Mutating a nanobody against orotidine 5'-phosphate decarboxylase

The target is a bacterial orotidine 5'-phosphate decarboxylase.

Target sequence: MTNPVIVALDVPSAEEARALVARLRPVVSFFKVGLELYAAAGMPFVRELVAQGSDVFLDLKFYDIPETVKRAVRQAAASGARFLTVHGSGPVMRAAVEGRESAPLRLLGVTVLTSFDEEDLRDLGYPCRPEDLVELRVRKAREAGLDGIVCSPLEVARVRRLAGPALTLVTPGVRSAGAASADQKRIATPAEALRAGADYIVVGRQITRAADPAAQAVRLLEEVARARRVMPDPAL

Starting nanobody, numbered sequentially along the chain: QVQLVESGGGLVQAEGSLRLSCLVSGDYSPKAWMGWYRQAPGKQREFVARIIYKGDIVYADSVRGRFTISKDNSKKTLYLQMGSLQPEDTAVYYCRLDDRREYWGQGTQVTVSS

In silico complex, binder last:
């Protein structure tokens, strides 16, 4: 049974990330490397995690002209990362698939950045609602042959319906009930996200800023196991 | 579809050796990653070794120098040669194949007695 928990290494240095990984690996072995850590530590750190047997979600949201994305994805495929995010249009997504070829790297389309609302879309010049853009991008990701979607927890049920059962859904913005957090507007509990159709959940500060990250990760896994036991079984 | 069947587990004394096999059936990409994982009682499944695209081999630190992963493409079989076995190597060993989908075998028990 696949462990759905990905821990976000949203820290400013490889040293801090190594310390977290060392504490967490007995419990969790799937980590997200985003823009901050990648800018600080680069592909060498991604390869280091892979060399230690971790799975890596490389959350860089590649977006450029198609040929550039194709070449960049080829490099990501060689790194050993398991997931990579791609942003943008159908042509960009198709180029990402070309660059990945038959490598096992899974390409995840970004629908709308999880912090964006209608005002943000208008600021970018988009004449549509967030829901409309999400729908369009899910369709374009399917048509291009991407492997999955990254979406907010508030969108998961709709995205699952649009994407069907075959696409992997990865949902950031997930935190246990009662966990301290001041700033996130679009959050859900692990149970809510999994029930809505997420295959993977991304958890950040609840784990990485805990006094004992490993103990908090254990509690999270127990919460996930409980949520999975009470979920309706769609098949058997 | 792709199916994986492990064999070769059993009971062995400390410092002993075992060779695990994983027979793969079905069609998969020649670029697929293949590897071994293990799960001790009460612990999470952990990485042991894998062969990734272009044949690069990665080992967990705990087994480097003692275990050897290899594959025979003509027999569609992945191997794990385990030497210098210790009680802490006791686990269920799983074969994994990544071909844009994740495939797992059912596992084979390895028990190392002191």
């Amino acid at each position: 049974m696949t462990n759905p928990v990905i821990v976000a290494l949203d820290v400013p240095s490889a040293e801090e990330a190594r310390a977290l990984v060392a504490r967490l690996r007995p419990v969790v072995s799937f980590f997200k490397v985003g823009l901050e850590l990648y800018a600080a530590a680069g592909m060498p750190f991604v390869r280091e995690l892979v060399a230690q047997g971790s799975d890596v979600f490389l959350d860089l949201k590649f977006y450029d002209i198609p040929e550039t994305v194709k070449r960049a994805v080829r490099q990501a495929a060689a790194s050993g990362a398991r997931f990579l995010t791609v942003h943008g249009s159908g042509p960009v997504m198709r180029a990402a698939v070309e660059g990945r070829e038959s490598a096992p790297l899974r390409l995840l389309g970004v629908t709308v950045l999880t912090s964006f609302d209608e005002e943000d879309l208008r600021d970018l010049g988009y004449p549509c609602r967030p829901e409309d853009l999400v729908e369009l991008r899910v369709r374009k990701a399917r048509e291009a042959g991407l492997d999955g979607i990254v979406c907010s927890p508030l969108e998961v049920a709709r995205v699952r319906r649009l994407a069907g059962p075959a696409l992997t859904l990865v949902t950031p913005g997930v935190r246990s009930a009662g966990a301290a957090s001041a700033d996130q507007k679009r959050i859900a509990t692990p149970a809510e996200a999994l029930r809505a159709g997420a295959d993977y959940i991304v958890v950040g500060r609840q784990i990485t800023r805990a006094a004992d990250p490993a103990a908090q990760a254990v509690r999270l896994l127990e919460e996930v196991a409980r949520a999975r036991r009470v979920m309706p079984d769609p098949a058997l | 579809q792709v199916q994986l069947v492990e064999s070769g587990g059993g009971l062995v004394q400390a410092e002993g050796s075992l060779r695990l096999s994983c027979l793969v059936s079905g069609d998969y990409s020649p670029k697929a990653w293949m590897g071994w994982y293990r799960q001790a009682p009460g612990k999470q499944r952990e990485f042991v070794a894998r062969i990734i695209y272009k044949g690069d081999i990665v080992y967990a630190d705990s087994v480097r120098g003692r275990f050897t992963i290899s594959k025979d493409n003509s027999k569609k079989t992945l191997y794990l040669q385990m030497g210098s076995l210790q009680p802490e190597d006791t686990a269920v060993y799983y074969c994994r194949l990544d071909d844009r989908r994740e495939y797992w075998g059912q596992g084979t028990q390895v028990t190392v007695s002191s």

Nothing here is measured: the structures are predicted, and each change in binding reflects how the prediction model scores that variant's interface.

1. The first round makes I52L in CDR2, where the binder's Ile52 has no consistent contact with the target. Predicted binding is stronger, and this variant becomes the incumbent. Leu52 now rests against target Val50, probably because moving the branch point one carbon outward lets a side chain of the same size reach that hydrophobic neighbour.

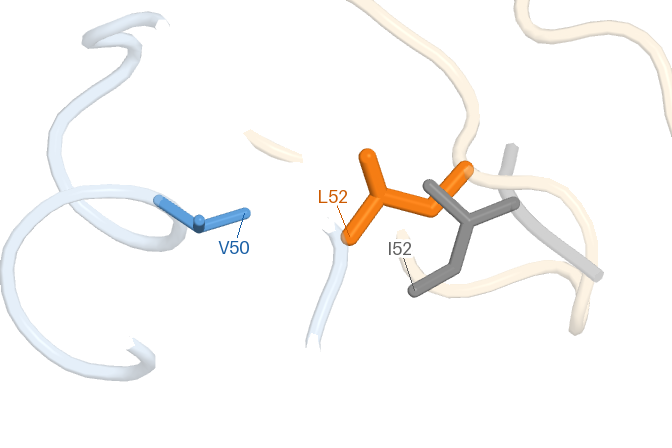
I52L beside target Val50, with the old side chain in gray, the new one in orange and the target in blue. Each close-up shows one of several predicted models, with close polar atoms joined by dashes; the text goes by what most predictions agree on, which may be fewer bonds.

2. R101K changes a CDR3 arginine that only grazes target Arg106. The mutation is predicted to be harmless but no improvement, so the incumbent stays. Lys101 brushes target Arg106 and Ala166, and seems too peripheral for the choice of cation to matter.

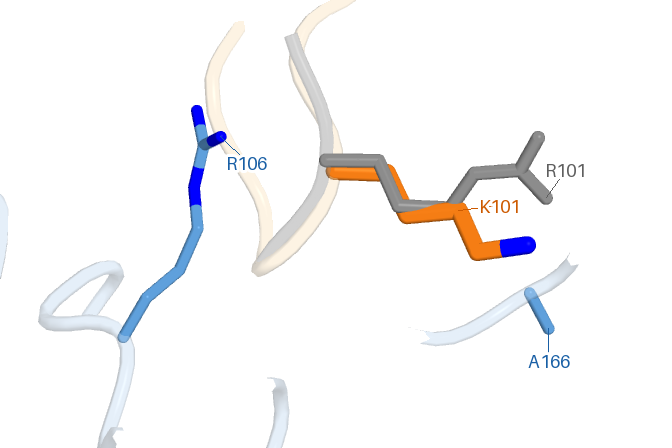
R101K with target Arg106 and Ala166.

3. V58Y enlarges a CDR2 valine that lies against Ala51 and Gln52 on a target helix. The modelled interface improves, and Tyr58 is carried forward with Leu52. The tyrosine touches only Ala51, but contacts shift elsewhere: binder Ser29 gains a hydrogen bond to target Ser102, and binder Trp33 and Phe47 meet target Ala81 and Gln52, respectively. Meanwhile, binder Leu52 leaves Val50, and binder Glu102 loses a hydrogen bond to target Thr2. The benefit may come from a small reseating of the nanobody more than from the ring itself.

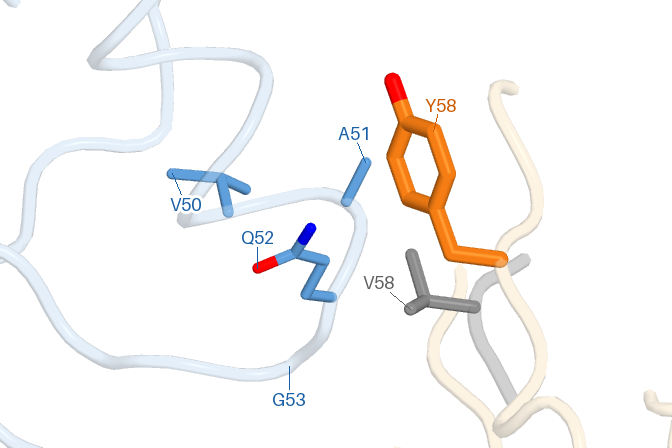
V58Y with target Val50, Ala51, Gln52 and Gly53.

4. Y58P/R100K alters both Tyr58, on target Ala51, and CDR3 Arg100, which leans against the target's own Arg100 despite their like charges and makes a backbone hydrogen bond to target Arg106. The pair is inferior to the incumbent by the score. Pro58 still touches Ala51 and binder Leu52 regains Val50, while Lys100 keeps the backbone bond but no longer meets target Arg100. That lost packing or proline's constraint on the backbone could be responsible.

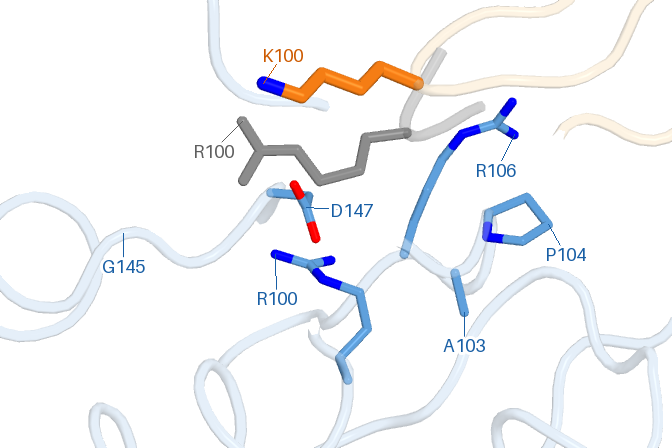
R100K with target Arg100, Pro104, Arg106 and their neighbours.

5. R96F/R100L replaces two CDR3 arginines with hydrophobic residues. Binder Arg96 forms a salt bridge with target Asp55 while sitting near target Arg82, and binder Arg100 contacts target Arg100 and Arg106. Predicted binding is much weaker. Phe96 finds no lasting partner, whereas Leu100 keeps the backbone bond and lies against target Arg100, Pro104 and Arg106. The missing salt bridge is a plausible cause, although neither mutation is tested alone.

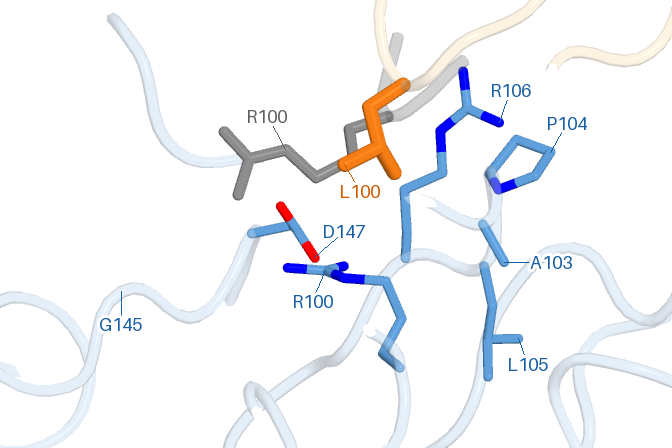
R100L with target Arg100, Pro104, Leu105 and Arg106.

6. Y58I/R100L puts isoleucine in place of the tyrosine on target Ala51, and leucine in place of the arginine beside target Arg100. The combination is computed to be highly unfavorable. The model cannot place the nanobody reliably, so there are no new contacts to interpret. Leu100 is common to this round and the previous one, which makes it suspect without clearing Ile58.

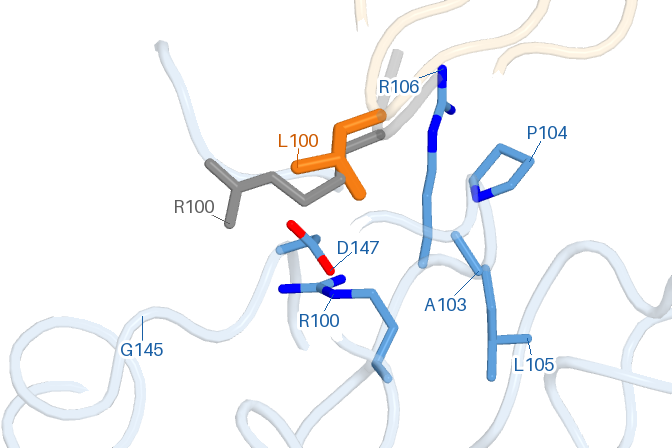
R100L among target residues including Arg100, Ala103, Pro104 and Arg106.

7. R100H changes only the binder arginine that contacts target Arg100 and Arg106. The modelled interface deteriorates. His100 preserves both the packing and the backbone hydrogen bond, and the close pairing of positive charges is gone, so the contacts do not explain the loss. Arginine's length may offer a fit that the shorter ring cannot match.

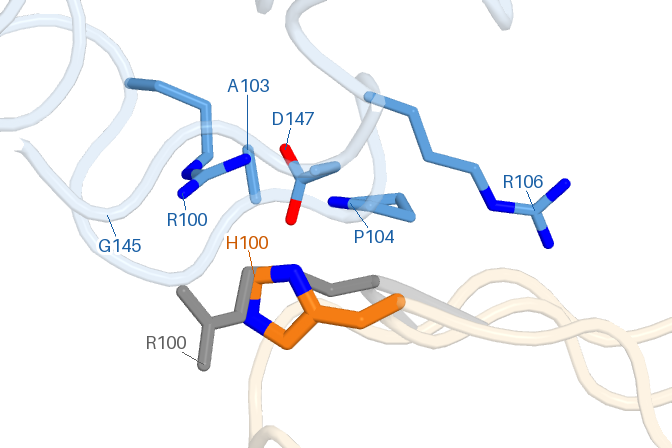
R100H near target Arg100, Pro104, Arg106 and Asp147.

8. Y58D introduces an acid where the binder's tyrosine rests on target Ala51. Predicted binding is essentially unchanged, and Tyr58 stays. Asp58 keeps the Ala51 contact and adds a salt bridge to target Arg47, while binder Ser29 loses its packing against target Ser102. The new ion pair may only repay the cost of desolvating it; in any case, position 58 does not appear to need a ring.

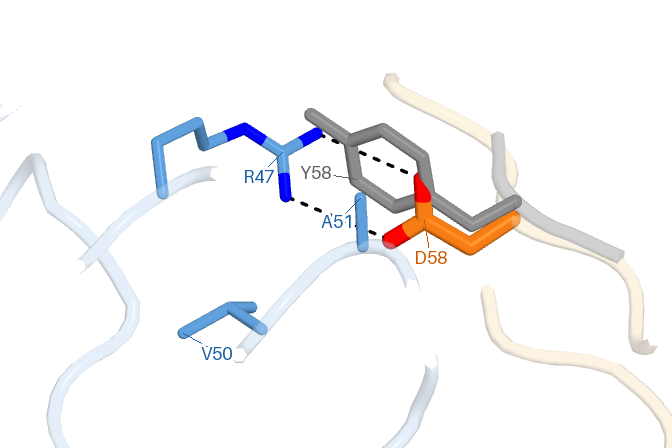
Y58D with target Arg47, Val50 and Ala51.

9. D98H replaces a CDR3 aspartate that lies against target Arg82 and forms a salt bridge with it. This mutation is predicted to be harmful. His98 touches target Arg82 and Pro104, but the salt bridge is gone. A largely neutral ring is probably a poor substitute for a carboxylate beside this positively charged strand residue, even with the added packing.

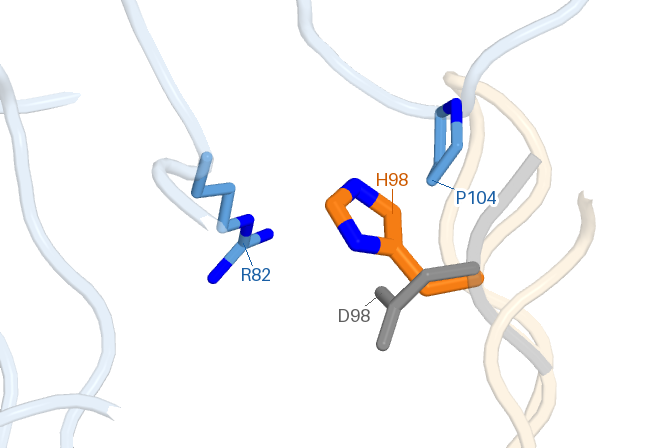
D98H with target Arg82 and Pro104.

10. K31Y moves to CDR1, where Lys31 pairs with target Glu101 and lies along Ser102 and Ala103 of a target loop. The variant is level with the incumbent by the score and is not kept. Tyr31 retains only the Ser102 contact; binder Tyr53 picks up Ala103, and binder Ser29 loses packing and a hydrogen bond to Ser102. The salt bridge to Glu101 therefore looks dispensable.

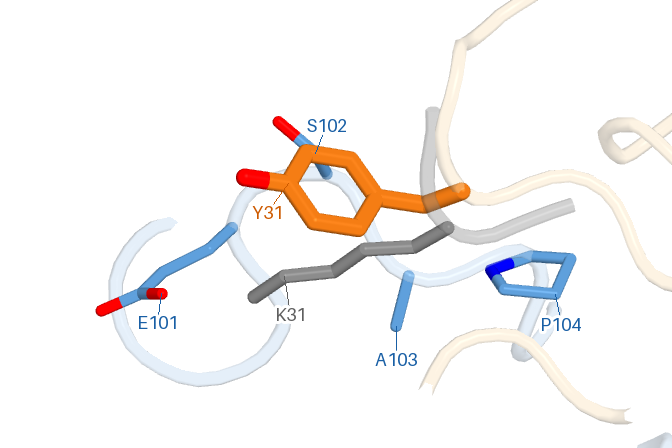
K31Y with target Glu101, Ser102, Ala103 and Pro104.

11. Y58F removes the hydroxyl from the binder tyrosine on target Ala51. The change is computed to be neutral, leaving the incumbent in place. Phe58 makes the same contact, which suggests that the hydroxyl contributes little.

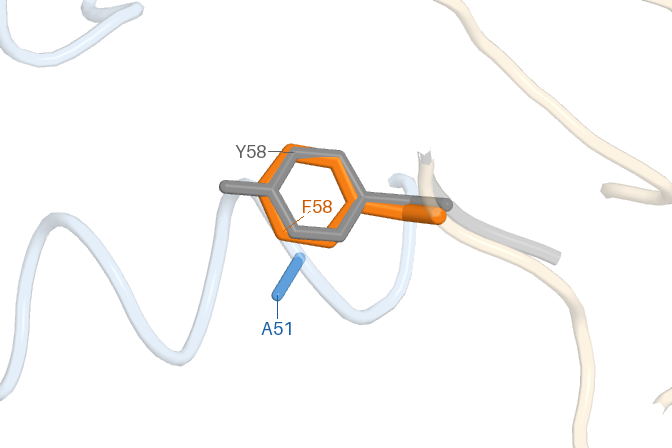
Y58F beside target Ala51.

12. S29T adds a methyl group to a CDR1 serine that touches target Ser102 and hydrogen bonds to its backbone and side chain. Predicted binding holds steady, and Ser29 is retained. Thr29 reproduces all these contacts, presumably because the hydroxyl survives and the methyl finds nothing new.

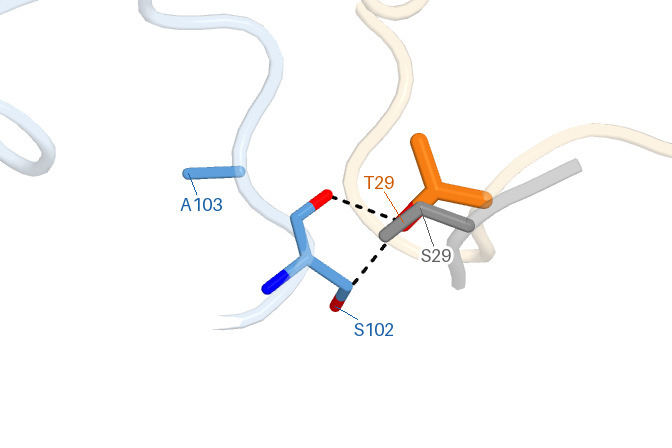
S29T with target Ser102 and Ala103.

13. R50F exchanges a CDR2 arginine for an aromatic residue. Binder Arg50 hydrogen bonds to the backbone of target Val50 and Ser54, lies over Gly53 and forms a salt bridge with Asp55. The modelled interface deteriorates sharply, and no dependable binding orientation emerges. Phenylalanine has neither the charge nor the hydrogen bond donors of a guanidinium group, so it probably leaves this polar site unsatisfied.

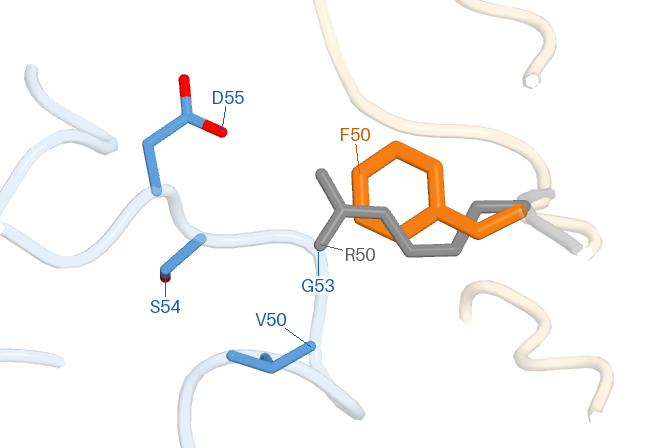
R50F, superimposed on the incumbent's pose, with target Val50, Gly53, Ser54 and Asp55.

14. K54Y/Y58L changes two CDR2 residues: Lys54, which just reaches target Ala78, and Tyr58, on target Ala51. The variant is far inferior by the score, and its position on the target is uncertain. The modest original contacts do not account for such a drop, and the effect of the bulky Tyr54 cannot be separated from that of Leu58.

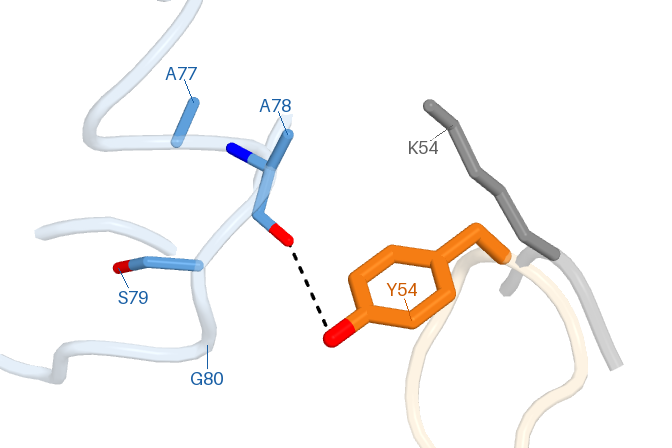
K54Y with target Ala77, Ala78, Ser79 and Gly80.

15. R50T/E102R alters two binder charges near target Asp55: Arg50, which pairs with it and bonds to the adjoining backbone, and CDR3 Glu102, whose negative charge sits close by. Together the mutations are predicted to be very harmful, and the model settles on no trustworthy complex. Threonine is likely too short to rebuild the Arg50 network, and an arginine at 102 does not rescue it. This agrees with round 13, though E102R may do damage of its own.

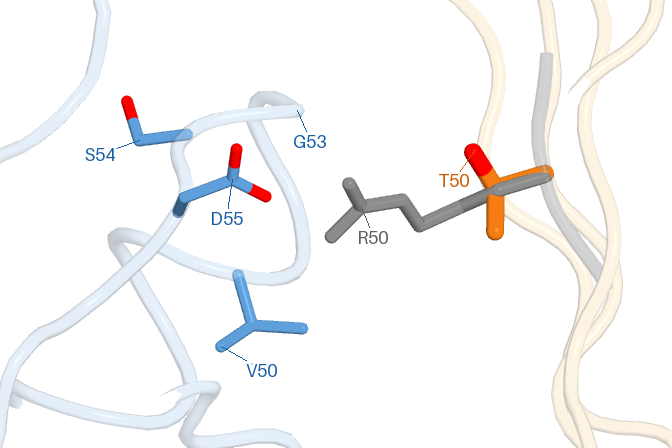
R50T, superimposed on the incumbent's pose, with target Val50, Gly53, Ser54 and Asp55.

16. R100G removes the binder side chain that leans on target Arg100, at a residue whose backbone bonds to target Arg106. Predicted binding is weaker. Gly100 keeps that bond but loses the packing. Elsewhere, binder Gln44, Tyr53 and Glu102 gain contacts with target Val27, Pro104 and Arg82, respectively, while CDR1 loses some with target Ser102 and Gly80. Since histidine also falls short, the backbone bond alone seems insufficient, and glycine may additionally loosen the loop.

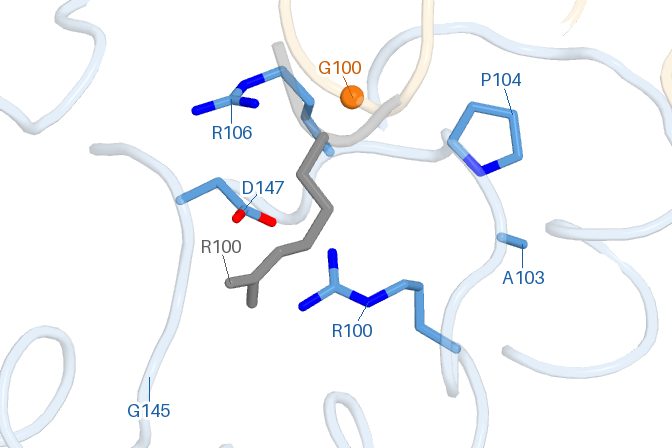
R100G near target Arg100, Pro104, Arg106 and Asp147.

17. K31D/W33N puts two small polar residues into CDR1. Binder Lys31 contacts target Glu101, Ser102 and Ala103, while Trp33 spans target Gly80, Ala81 and Pro104. Predicted binding is much stronger, and the variant becomes the incumbent. Asp31 touches and hydrogen bonds to Ser102, which binder Ser29 releases, and Asn33 keeps only Pro104. Binder Gln44, Leu52 and Tyr53 gain packing against target Pro26, Val50 and Ala77, respectively. Removing the large indole may let the nanobody settle more closely, or Asp31 may hold the target loop better; the gain belongs to the pair.

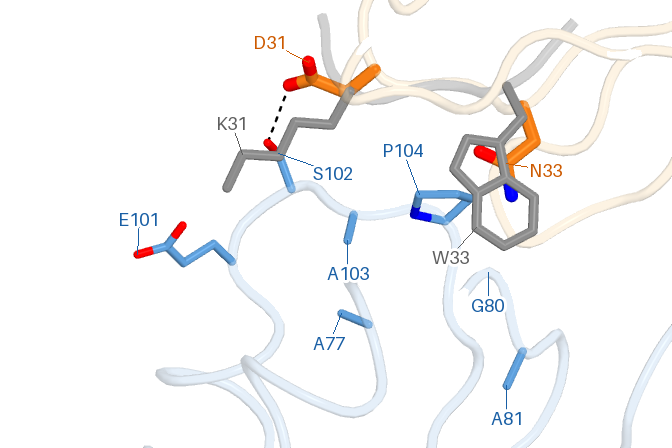
K31D/W33N with target Ala77, Gly80, Ala81 and Glu101 through Pro104.

The best design overall is I52L/V58Y/K31D/W33N, which has a confidently modelled interface and much stronger predicted binding than the starting nanobody.

Final sequence: QVQLVESGGGLVQAEGSLRLSCLVSGDYSPDANMGWYRQAPGKQREFVARILYKGDIYYADSVRGRFTISKDNSKKTLYLQMGSLQPEDTAVYYCRLDDRREYWGQGTQVTVSS

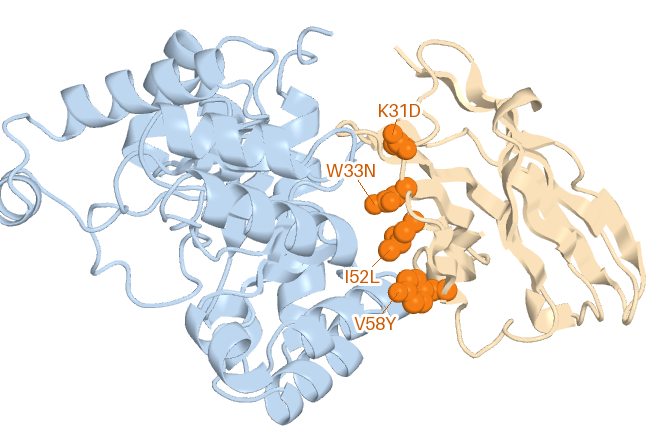
The final complex, with the target in pale blue, the binder in pale orange and side chains that differ from the start as orange spheres.

The predictions favor a binder that matches the charges on the target's strands. Binder Arg50 is the clearest anchor, engaging target Asp55 and the nearby backbone, with Arg96 probably supporting it. Binder position 98 prefers an acid, which in the final model pairs with target Arg82 and Arg106. At binder position 100, arginine outperforms histidine and glycine despite its positively charged neighbour.

Around that core, the predictions favor binder Leu52 against target Val50, and tyrosine, phenylalanine or aspartate at 58 against target Ala51. In CDR1 they favor Asp31 and Asn33 together, facing target Ser102 and Pro104. Conservative mutations at binder 29 and 101 make little computed difference. The changes to avoid are replacing binder Arg50, Asp98 or Arg100, along with the combinations R96F/R100L, Y58I/R100L and K54Y/Y58L.